# Fitting a minibinder to a Bacteroidota endonuclease domain-containing protein

A phenylalanine, its aromatic ring set beside an acidic neighbour, marks the site considered here on an endonuclease domain-containing protein from Bacteroidota. A 73-residue minibinder faces this site with two helices.

Target sequence, possibly one domain of the protein: MNRENQIKNLDYLKERRRNLRKRLTPAEASLWSILKNRQAFGLKFRRQASIENYIVDFYCPKYKIVIELDGEPHFTEDQVNKDRLRDKRFQELGHKVLRYENLHVFDHPDFIFDDIKKIITSP

Starting binder: MSRKELVRRLFIPGYKMLYKFFKEAIKEGDKERARAFATAAYYVLIKLGGYDREIYLKRKKELIELAYAYFGQ

Co-folded model of the target and the binder:
Amino acid sequence: MNRENQIKNLDYLKERRRNLRKRLTPAEASLWSILKNRQAFGLKFRRQASIENYIVDFYCPKYKIVIELDGEPHFTEDQVNKDRLRDKRFQELGHKVLRYENLHVFDHPDFIFDDIKKIITSP
Amino acid sequence: MSRKELVRRLFIPGYKMLYKFFKEAIKEGDKERARAFATAAYYVLIKLGGYDREIYLKRKKELIELAYAYFGQ
Repeated sequence: MNRENQIKNLDYLKERRRNLRKRLTPAEASLWSILKNRQAFGLKFRRQASIENYIVDFYCPKYKIVIELDGEPHFTEDQVNKDRLRDKRFQELGHKVLRYENLHVFDHPDFIFDDIKKIITSP
Repeated sequence: MSRKELVRRLFIPGYKMLYKFFKEAIKEGDKERARAFATAAYYVLIKLGGYDREIYLKRKKELIELAYAYFGQ
């Protein structure tokens, strides 16, 4: 009985994580189409990567590149403070954070490639 | 990056992924998600059209026909 309940809980968590990964936004899907399969300068990017207790939209481990796609801004004090602490921690860990509005992905995907190129050619 | 490379490597893959997810949302019956992906796919096509009009017209017909069939009467 305890083992059966434990197995059910593991399956629920697996399915929930799989469902979350399936629910890409349009901007995330569009950016993934040009990052996947080492298409950006031969670099491996991962979706929904964990860095400590944070989950980031895209991550390249080789150069510690974090890419975050922002939706509409939420200017609550709590959210602004959480975002500030998150960004500070990433900087402390040596991560290079690239942050784009969703429309930027559609309008200027080449600028995103340019930013990645700058990081990898100017360590 | 040349105009041809930019279209081939960045805009077309972006459109194709958005169109794929639009079709998947239709299969799932998720109208809000289908609308979001169709709208994004159309926006990418408008930008692509500034580089290659023939690809834009072809893909626009593809997208609009599916969107009309699903959302229209």

All structures and outcomes here are computed predictions, plausible but untested by experiment.

Initially, the binder's first helix runs past target Ala29, Ser33, Ile34 and Pro109, while its second covers Pro26 and the phenylalanine, Phe106. Each trial mutates the current lead, the best binder so far, and is judged against it.

## Trial 1: Phe37→Trp

Binder Phe37, in the second helix, rests on target Thr25 and Pro26. It is changed to tryptophan, and what follows is a large impairment of predicted binding. No reliable pose emerges, perhaps because the larger ring lacks room. The starting design is kept.

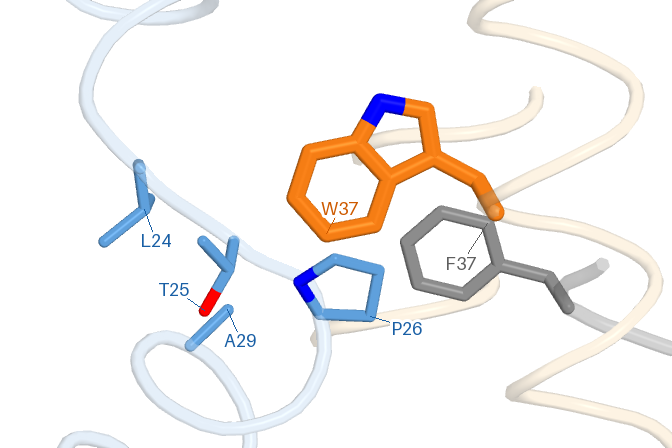
Phe37→Trp near target Thr25 and Pro26, with the old side chain gray, the new one orange and target residues blue. Throughout, dashed lines are the polar contacts of just the one model drawn; a bond that most other predictions lack is treated as absent in the text.

## Trial 2: Leu10→Phe and Phe11→Lys

In the first helix, binder Leu10 touches target Ile34, Pro109, Asp110 and Phe113, and binder Phe11 touches Pro109. With phenylalanine at 10 and lysine at 11, modelled engagement falls far below the current lead's. The binder cannot be placed with confidence; crowding at 10 or lost ring packing at 11 could be responsible.

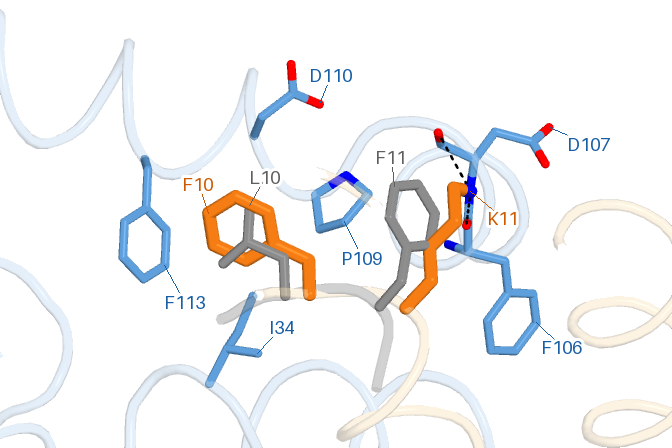
Leu10→Phe and Phe11→Lys near target Ile34, Pro109 and Phe113.

## Trial 3: Phe11→His and Pro13→His

Binder Phe11 lies against target Pro109, and the backbone of binder Pro13 hydrogen-bonds to target Ser33. When both become histidine, the predicted complex strengthens, and this variant becomes the current lead.

Both contacts survive, and His13 adds packing against Ser33. Elsewhere, binder Arg3 gains salt bridges to target Asp110 and Asp114, while binder Leu6 leaves Asp110 and binder Arg9 loses its bond to target Gln39. Removing proline may relax the helix, but neither mutation is tested alone.

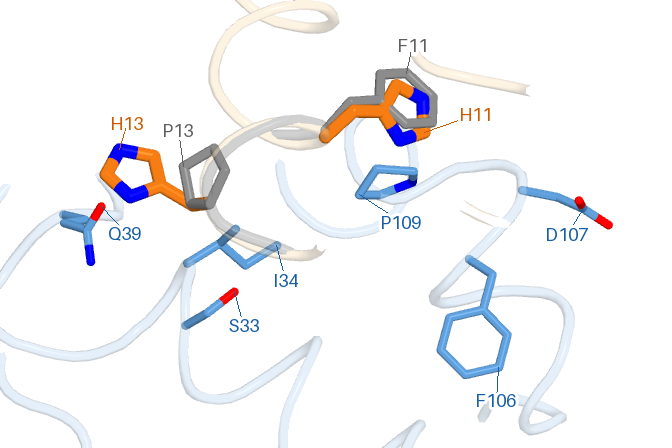
Pro13→His and Phe11→His near target Ser33 and Pro109.

## Trial 4: Arg3→Asn and Tyr43→Arg

Binder Arg3, paired with target Asp110 and Asp114, becomes asparagine. Binder Tyr43, which covers target Leu103, Phe106 and Asp107 and hydrogen-bonds to the last, becomes arginine. The result is enhanced predicted binding, and both mutations are carried forward.

Arg43 still lies against Leu103 and Phe106 and forms a salt bridge with Asp107, so its long stem and charged tip seem suited to this mixed patch. Asn3 touches target Phe113 and hydrogen-bonds to Asp114. Binder Leu6 gains nonpolar contacts, while binder positions 10, 11 and 13 shed some interactions, so the credit cannot be divided.

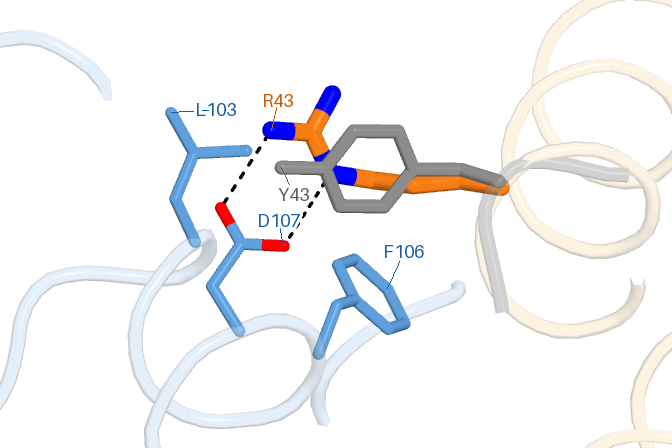
Tyr43→Arg beside target Leu103, Phe106 and Asp107.

## Trial 5: Leu6→Phe and Met17→Leu

Binder Leu6 now meets target Ile34, Ala40, Phe41 and Phe113, while binder Met17 lies along target Ala29 and Ser33. With phenylalanine at 6 and leucine at 17, computed engagement is greatly reduced. The pose is uncertain, and either the added bulk or the new branch might disturb the fit.

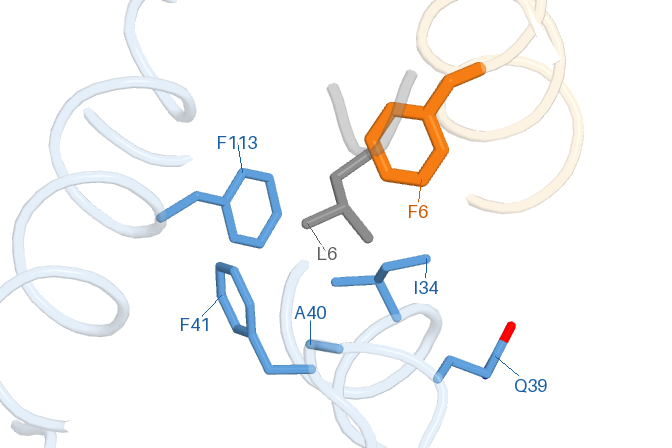
Leu6→Phe laid onto the earlier design's pose, near target Ile34, Phe41 and Phe113.

## Trial 6: Met1→Leu and Leu10→Val

Binder Met1, which only grazes target Gln39, becomes leucine, and binder Leu10, against target Ile34, Pro109 and Phe113, becomes valine. Owing to the pair, the modelled complex weakens sharply. No dependable pose remains. Valine may be too short for the hydrophobic patch, though its effect is not isolated.

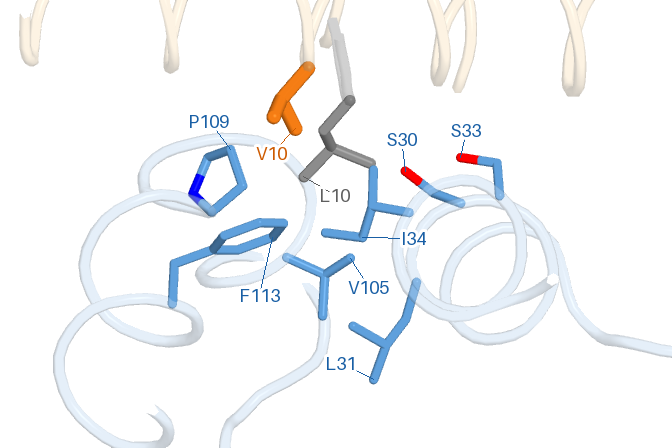
Leu10→Val among target Ile34, Pro109 and Phe113.

## Trial 7: Gly14→Gln

Binder Gly14 offers only a backbone hydrogen bond to target Ser33. It is changed to glutamine, and predicted binding improves, making this the current lead.

Gln14 keeps that bond, packs against target Ser30 and Pro109, and hydrogen-bonds to Ser30 and the backbone of target Val105. It probably fills vacant space while its amide links separate stretches of the target. Nearby binder residues 10, 11 and 17 gain contacts, while 3 and 6 lose some.

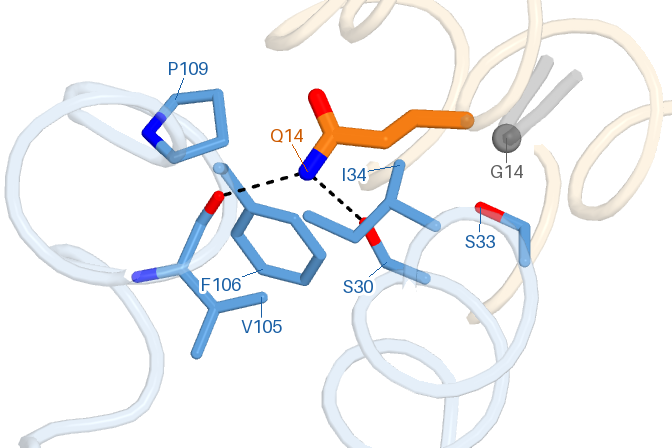
Gly14→Gln among target Ser30, Ser33, Val105 and Pro109.

## Trial 8: Asn3→Tyr and Met17→Asn

Binder Asn3 now just brushes target Asp110, and binder Met17 spans target Ala29, Ser33 and Lys36. With tyrosine at 3 and asparagine at 17, expected engagement drops steeply. Tyr3 hydrogen-bonds to Asp110, but Asn17 reaches only Ser33. Losing methionine's long nonpolar surface is a plausible cause.

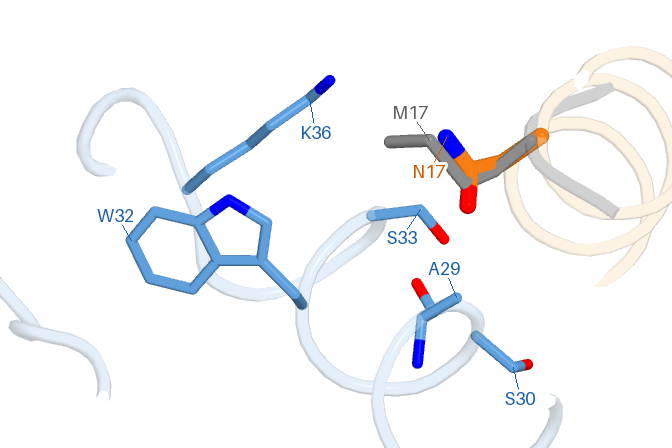
Met17→Asn beside target Ala29, Ser33 and Lys36.

## Trial 9: Gln14→Arg and Ala40→Gly

Binder Gln14, linking target Ser30 and Val105, becomes arginine, and binder Ala40, against target Phe106, becomes glycine. The predicted complex is much weaker as a result, with no trustworthy pose. Arginine may overfill the space, and glycine may both remove packing and loosen the second helix.

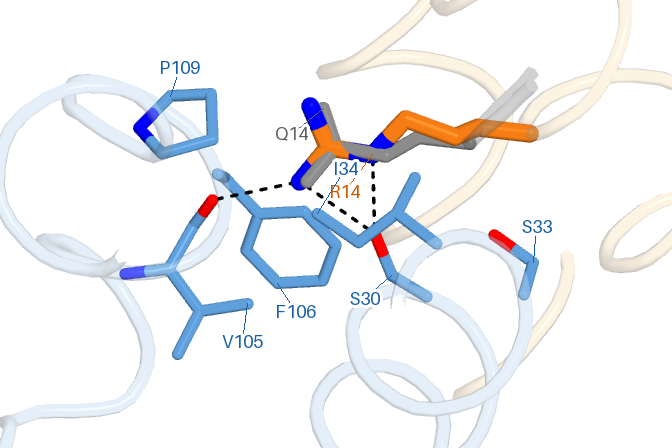
Gln14→Arg near target Ser30, Ser33 and Val105.

## Trial 10: Lys47→Arg

Binder Lys47, in the second helix, leans on target Asp107. Changing it to arginine has essentially no net effect on predicted binding, so lysine stays. Arg47 makes a salt bridge to Asp107, which may add little because binder Arg43 already pairs with that carboxylate.

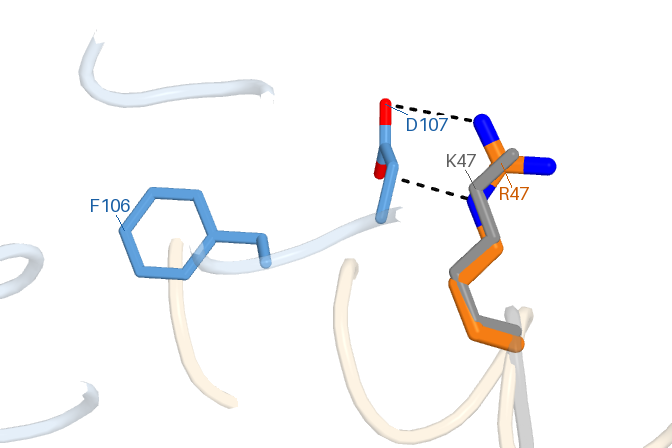
Lys47→Arg beside target Phe106 and Asp107.

## Trial 11: Leu18→Tyr and Glu28→Asp

Binder Leu18 sits against target Pro26 and Ser30, and binder Glu28 forms a salt bridge with target Arg23. With tyrosine at 18 and aspartate at 28, modelled engagement is far poorer than the current lead's. The binder finds no convincing placement. The ring may be too bulky, or the shorter acid may not reach.

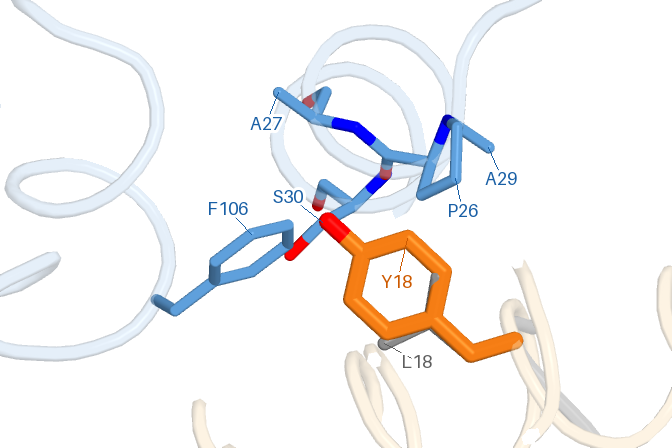
Leu18→Tyr laid onto the earlier design's pose, near target Pro26 and Ser30.

## Trial 12: Leu10→Glu

Binder Leu10, nestled among target Ile34, Pro109, Asp110 and Phe113, becomes glutamate. Owing to this mutation, the computed complex weakens severely. There is no reliable pose, but burying a carboxylate among nonpolar groups, next to another acid, is probably costly.

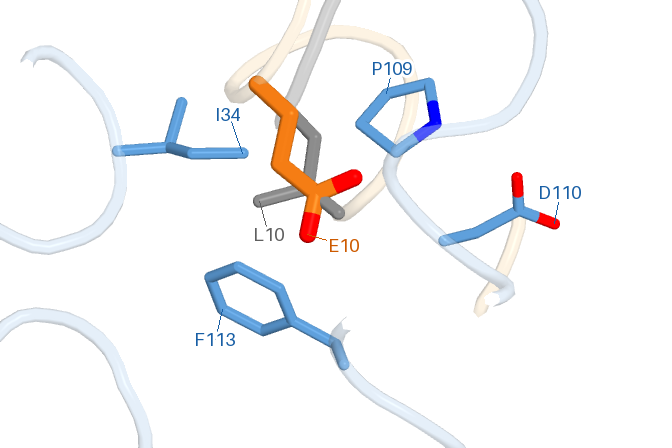
Leu10→Glu among target Ile34, Pro109, Asp110 and Phe113.

## Trial 13: Leu10→Ile

In the same patch, binder Leu10 is changed to its isomer, isoleucine. A large loss of predicted binding follows. Ile10 retains target Ile34, Pro109 and Phe113 and loses only Asp110, which hardly explains so large an effect. Branching next to the backbone, as valine also does, may fit poorly here.

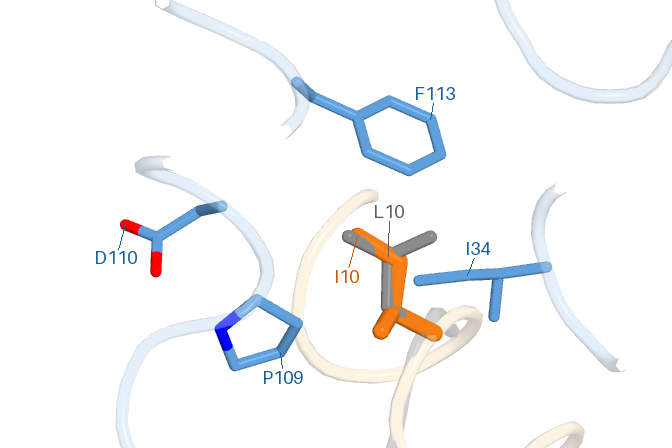
Leu10→Ile among target Ile34, Pro109, Asp110 and Phe113.

## Trial 14: Val7→Asp

Binder Val7, early in the first helix, touches target Asp110. With aspartate in its place, expected engagement is reduced. Asp7 keeps the contact but brings negative charges together, and their repulsion likely outweighs the contacts gained by binder Leu6 and His11.

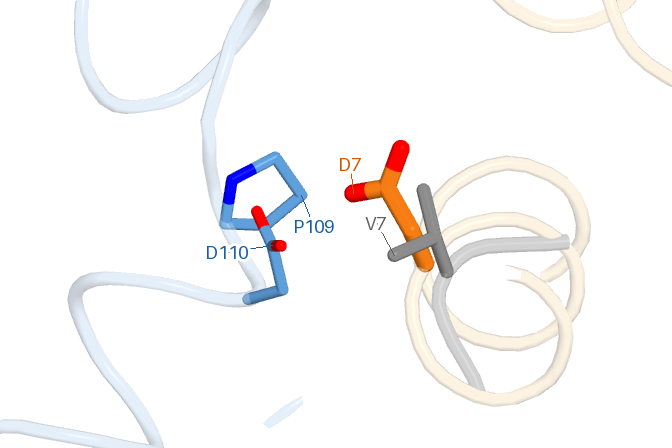
Val7→Asp beside target Pro109 and Asp110.

## Trial 15: Gln14→Ser and Lys47→Pro

Binder Gln14, reaching from target Ser30 to Val105 and Pro109, becomes serine, and binder Lys47, on target Asp107, becomes proline. In consequence, the modelled complex weakens. Ser14 keeps the bonds to target Ser30 and Ser33 but misses Val105 and Pro109. Pro47 makes no lasting contact and may distort its helix, so either mutation could contribute.

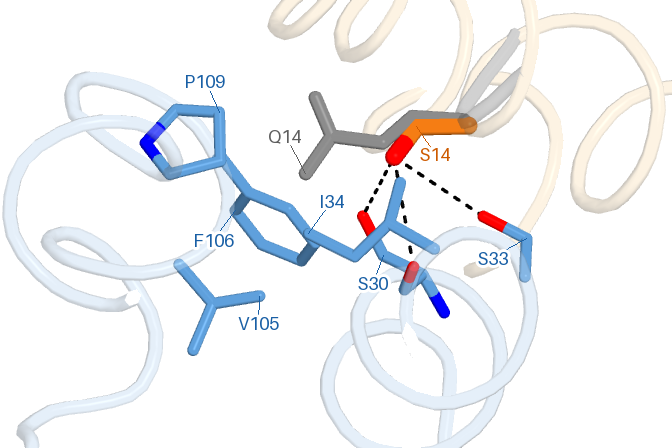
Gln14→Ser near target Ser30, Val105 and Pro109.

## Trial 16: Phe21→His

Binder Phe21, in the first helix, rests on target Leu24 and Ala29. Changing it to histidine leaves predicted binding about the same, and phenylalanine stays. His21 only skims those residues, suggesting that close packing here contributes little.

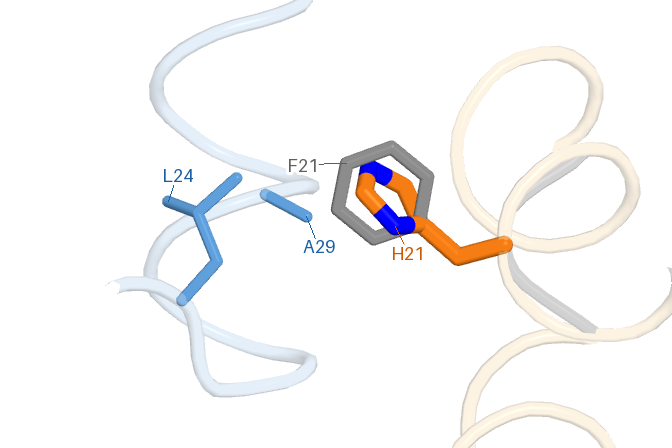
Phe21→His near target Leu24 and Ala29, with the old binder laid onto the new pose.

## Trial 17: Leu18→Met and Arg43→Lys

Binder Leu18 contacts target Pro26 and Ser30, while binder Arg43 engages target Leu103, Phe106 and Asp107. With methionine at 18 and lysine at 43, computed engagement falls greatly.

Met18 keeps leucine's partners and adds target Ala29, whereas Lys43 holds only Phe106, and binder Lys47 takes over the salt bridge. This suggests that arginine's reach and flat tip matter beyond its charge, although methionine may share the blame.

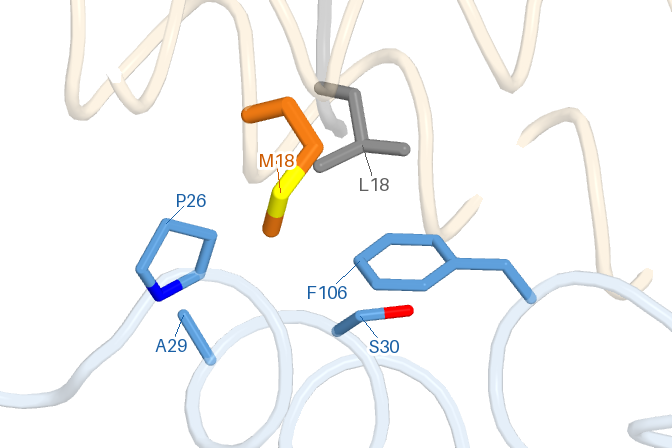
Leu18→Met beside target Pro26, Ala29 and Ser30.

## Trial 18: Asp30→Leu

Binder Asp30, in the loop between the helices, forms a salt bridge with target Arg23. When it becomes leucine, the predicted complex holds about as before, and the current lead is unchanged. Leu30 has no persistent target contact. The lost bridge may be dispensable because binder Glu28 also pairs with Arg23.

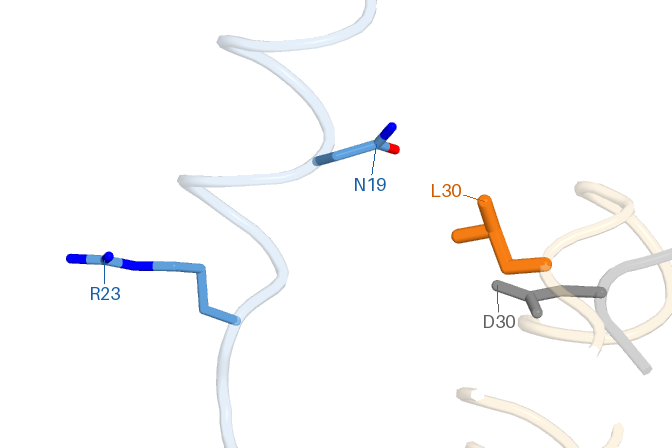
Asp30→Leu near target Asn19 and Arg23.

## Trial 19: Met17→Lys and Ala40→Met

Binder Met17, along target Ala29, Ser33 and Lys36, is changed to lysine, and binder Ala40, on target Phe106, to methionine. Predicted binding is heavily impaired, and no clear pose forms. Lys17 may repel Lys36, or Met40 may crowd Phe106.

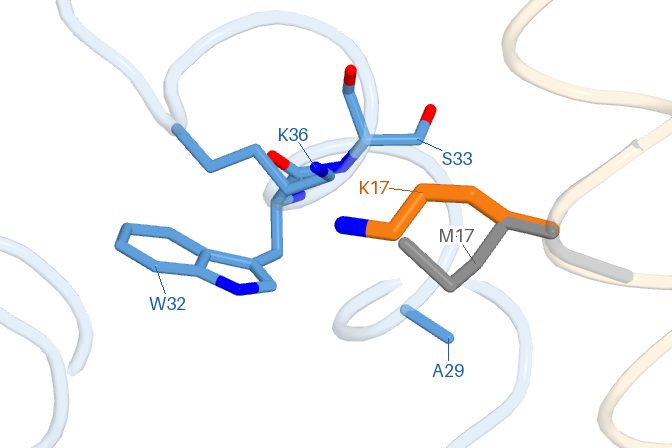
Met17→Lys laid onto the earlier design's pose, near target Ala29, Ser33 and Lys36.

## The resulting design

The best design is the one from trial 7, carrying Arg3→Asn, Phe11→His, Pro13→His, Gly14→Gln and Tyr43→Arg. It is predicted to bind far better than the start, with a confidently modelled interface.

Final binder: MSNKELVRRLHIHQYKMLYKFFKEAIKEGDKERARAFATAAYRVLIKLGGYDREIYLKRKKELIELAYAYFGQ

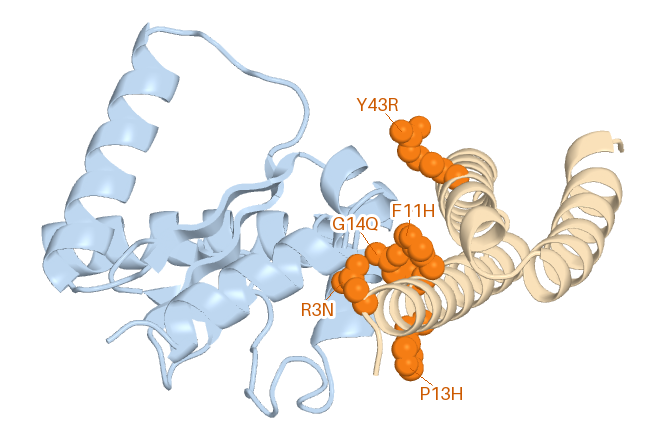
The whole final complex, with the target pale blue, the binder pale orange and side chains that differ from the start as orange spheres.

## What this target wants from a binder

On the binder's first helix, the predictions most clearly favor leucine at 10, against target Ile34, Pro109 and Phe113, and glutamine at 14, linking target Ser30 to the Val105 backbone. Paired mutations give less direct support to histidines at binder positions 11 and 13, methionine at 17 and leucine at 18.

On the second helix, they favor phenylalanine over tryptophan at 37, against target Pro26. Paired trials also point to a small alanine at 40, against target Phe106, and arginine at 43, covering that ring while pairing with target Asp107. Binder positions 21, 30 and 47 each tolerate a substitution without predicted gain.

The predictions argue against acids at binder positions 7 and 10, near target Asp110, and against even isoleucine at 10. More tentatively, they discourage aromatic bulk at 6, 10 and 18, arginine or serine at 14, and proline at 47. At the centre of this site, they favor side chains that match its shape as well as its chemistry.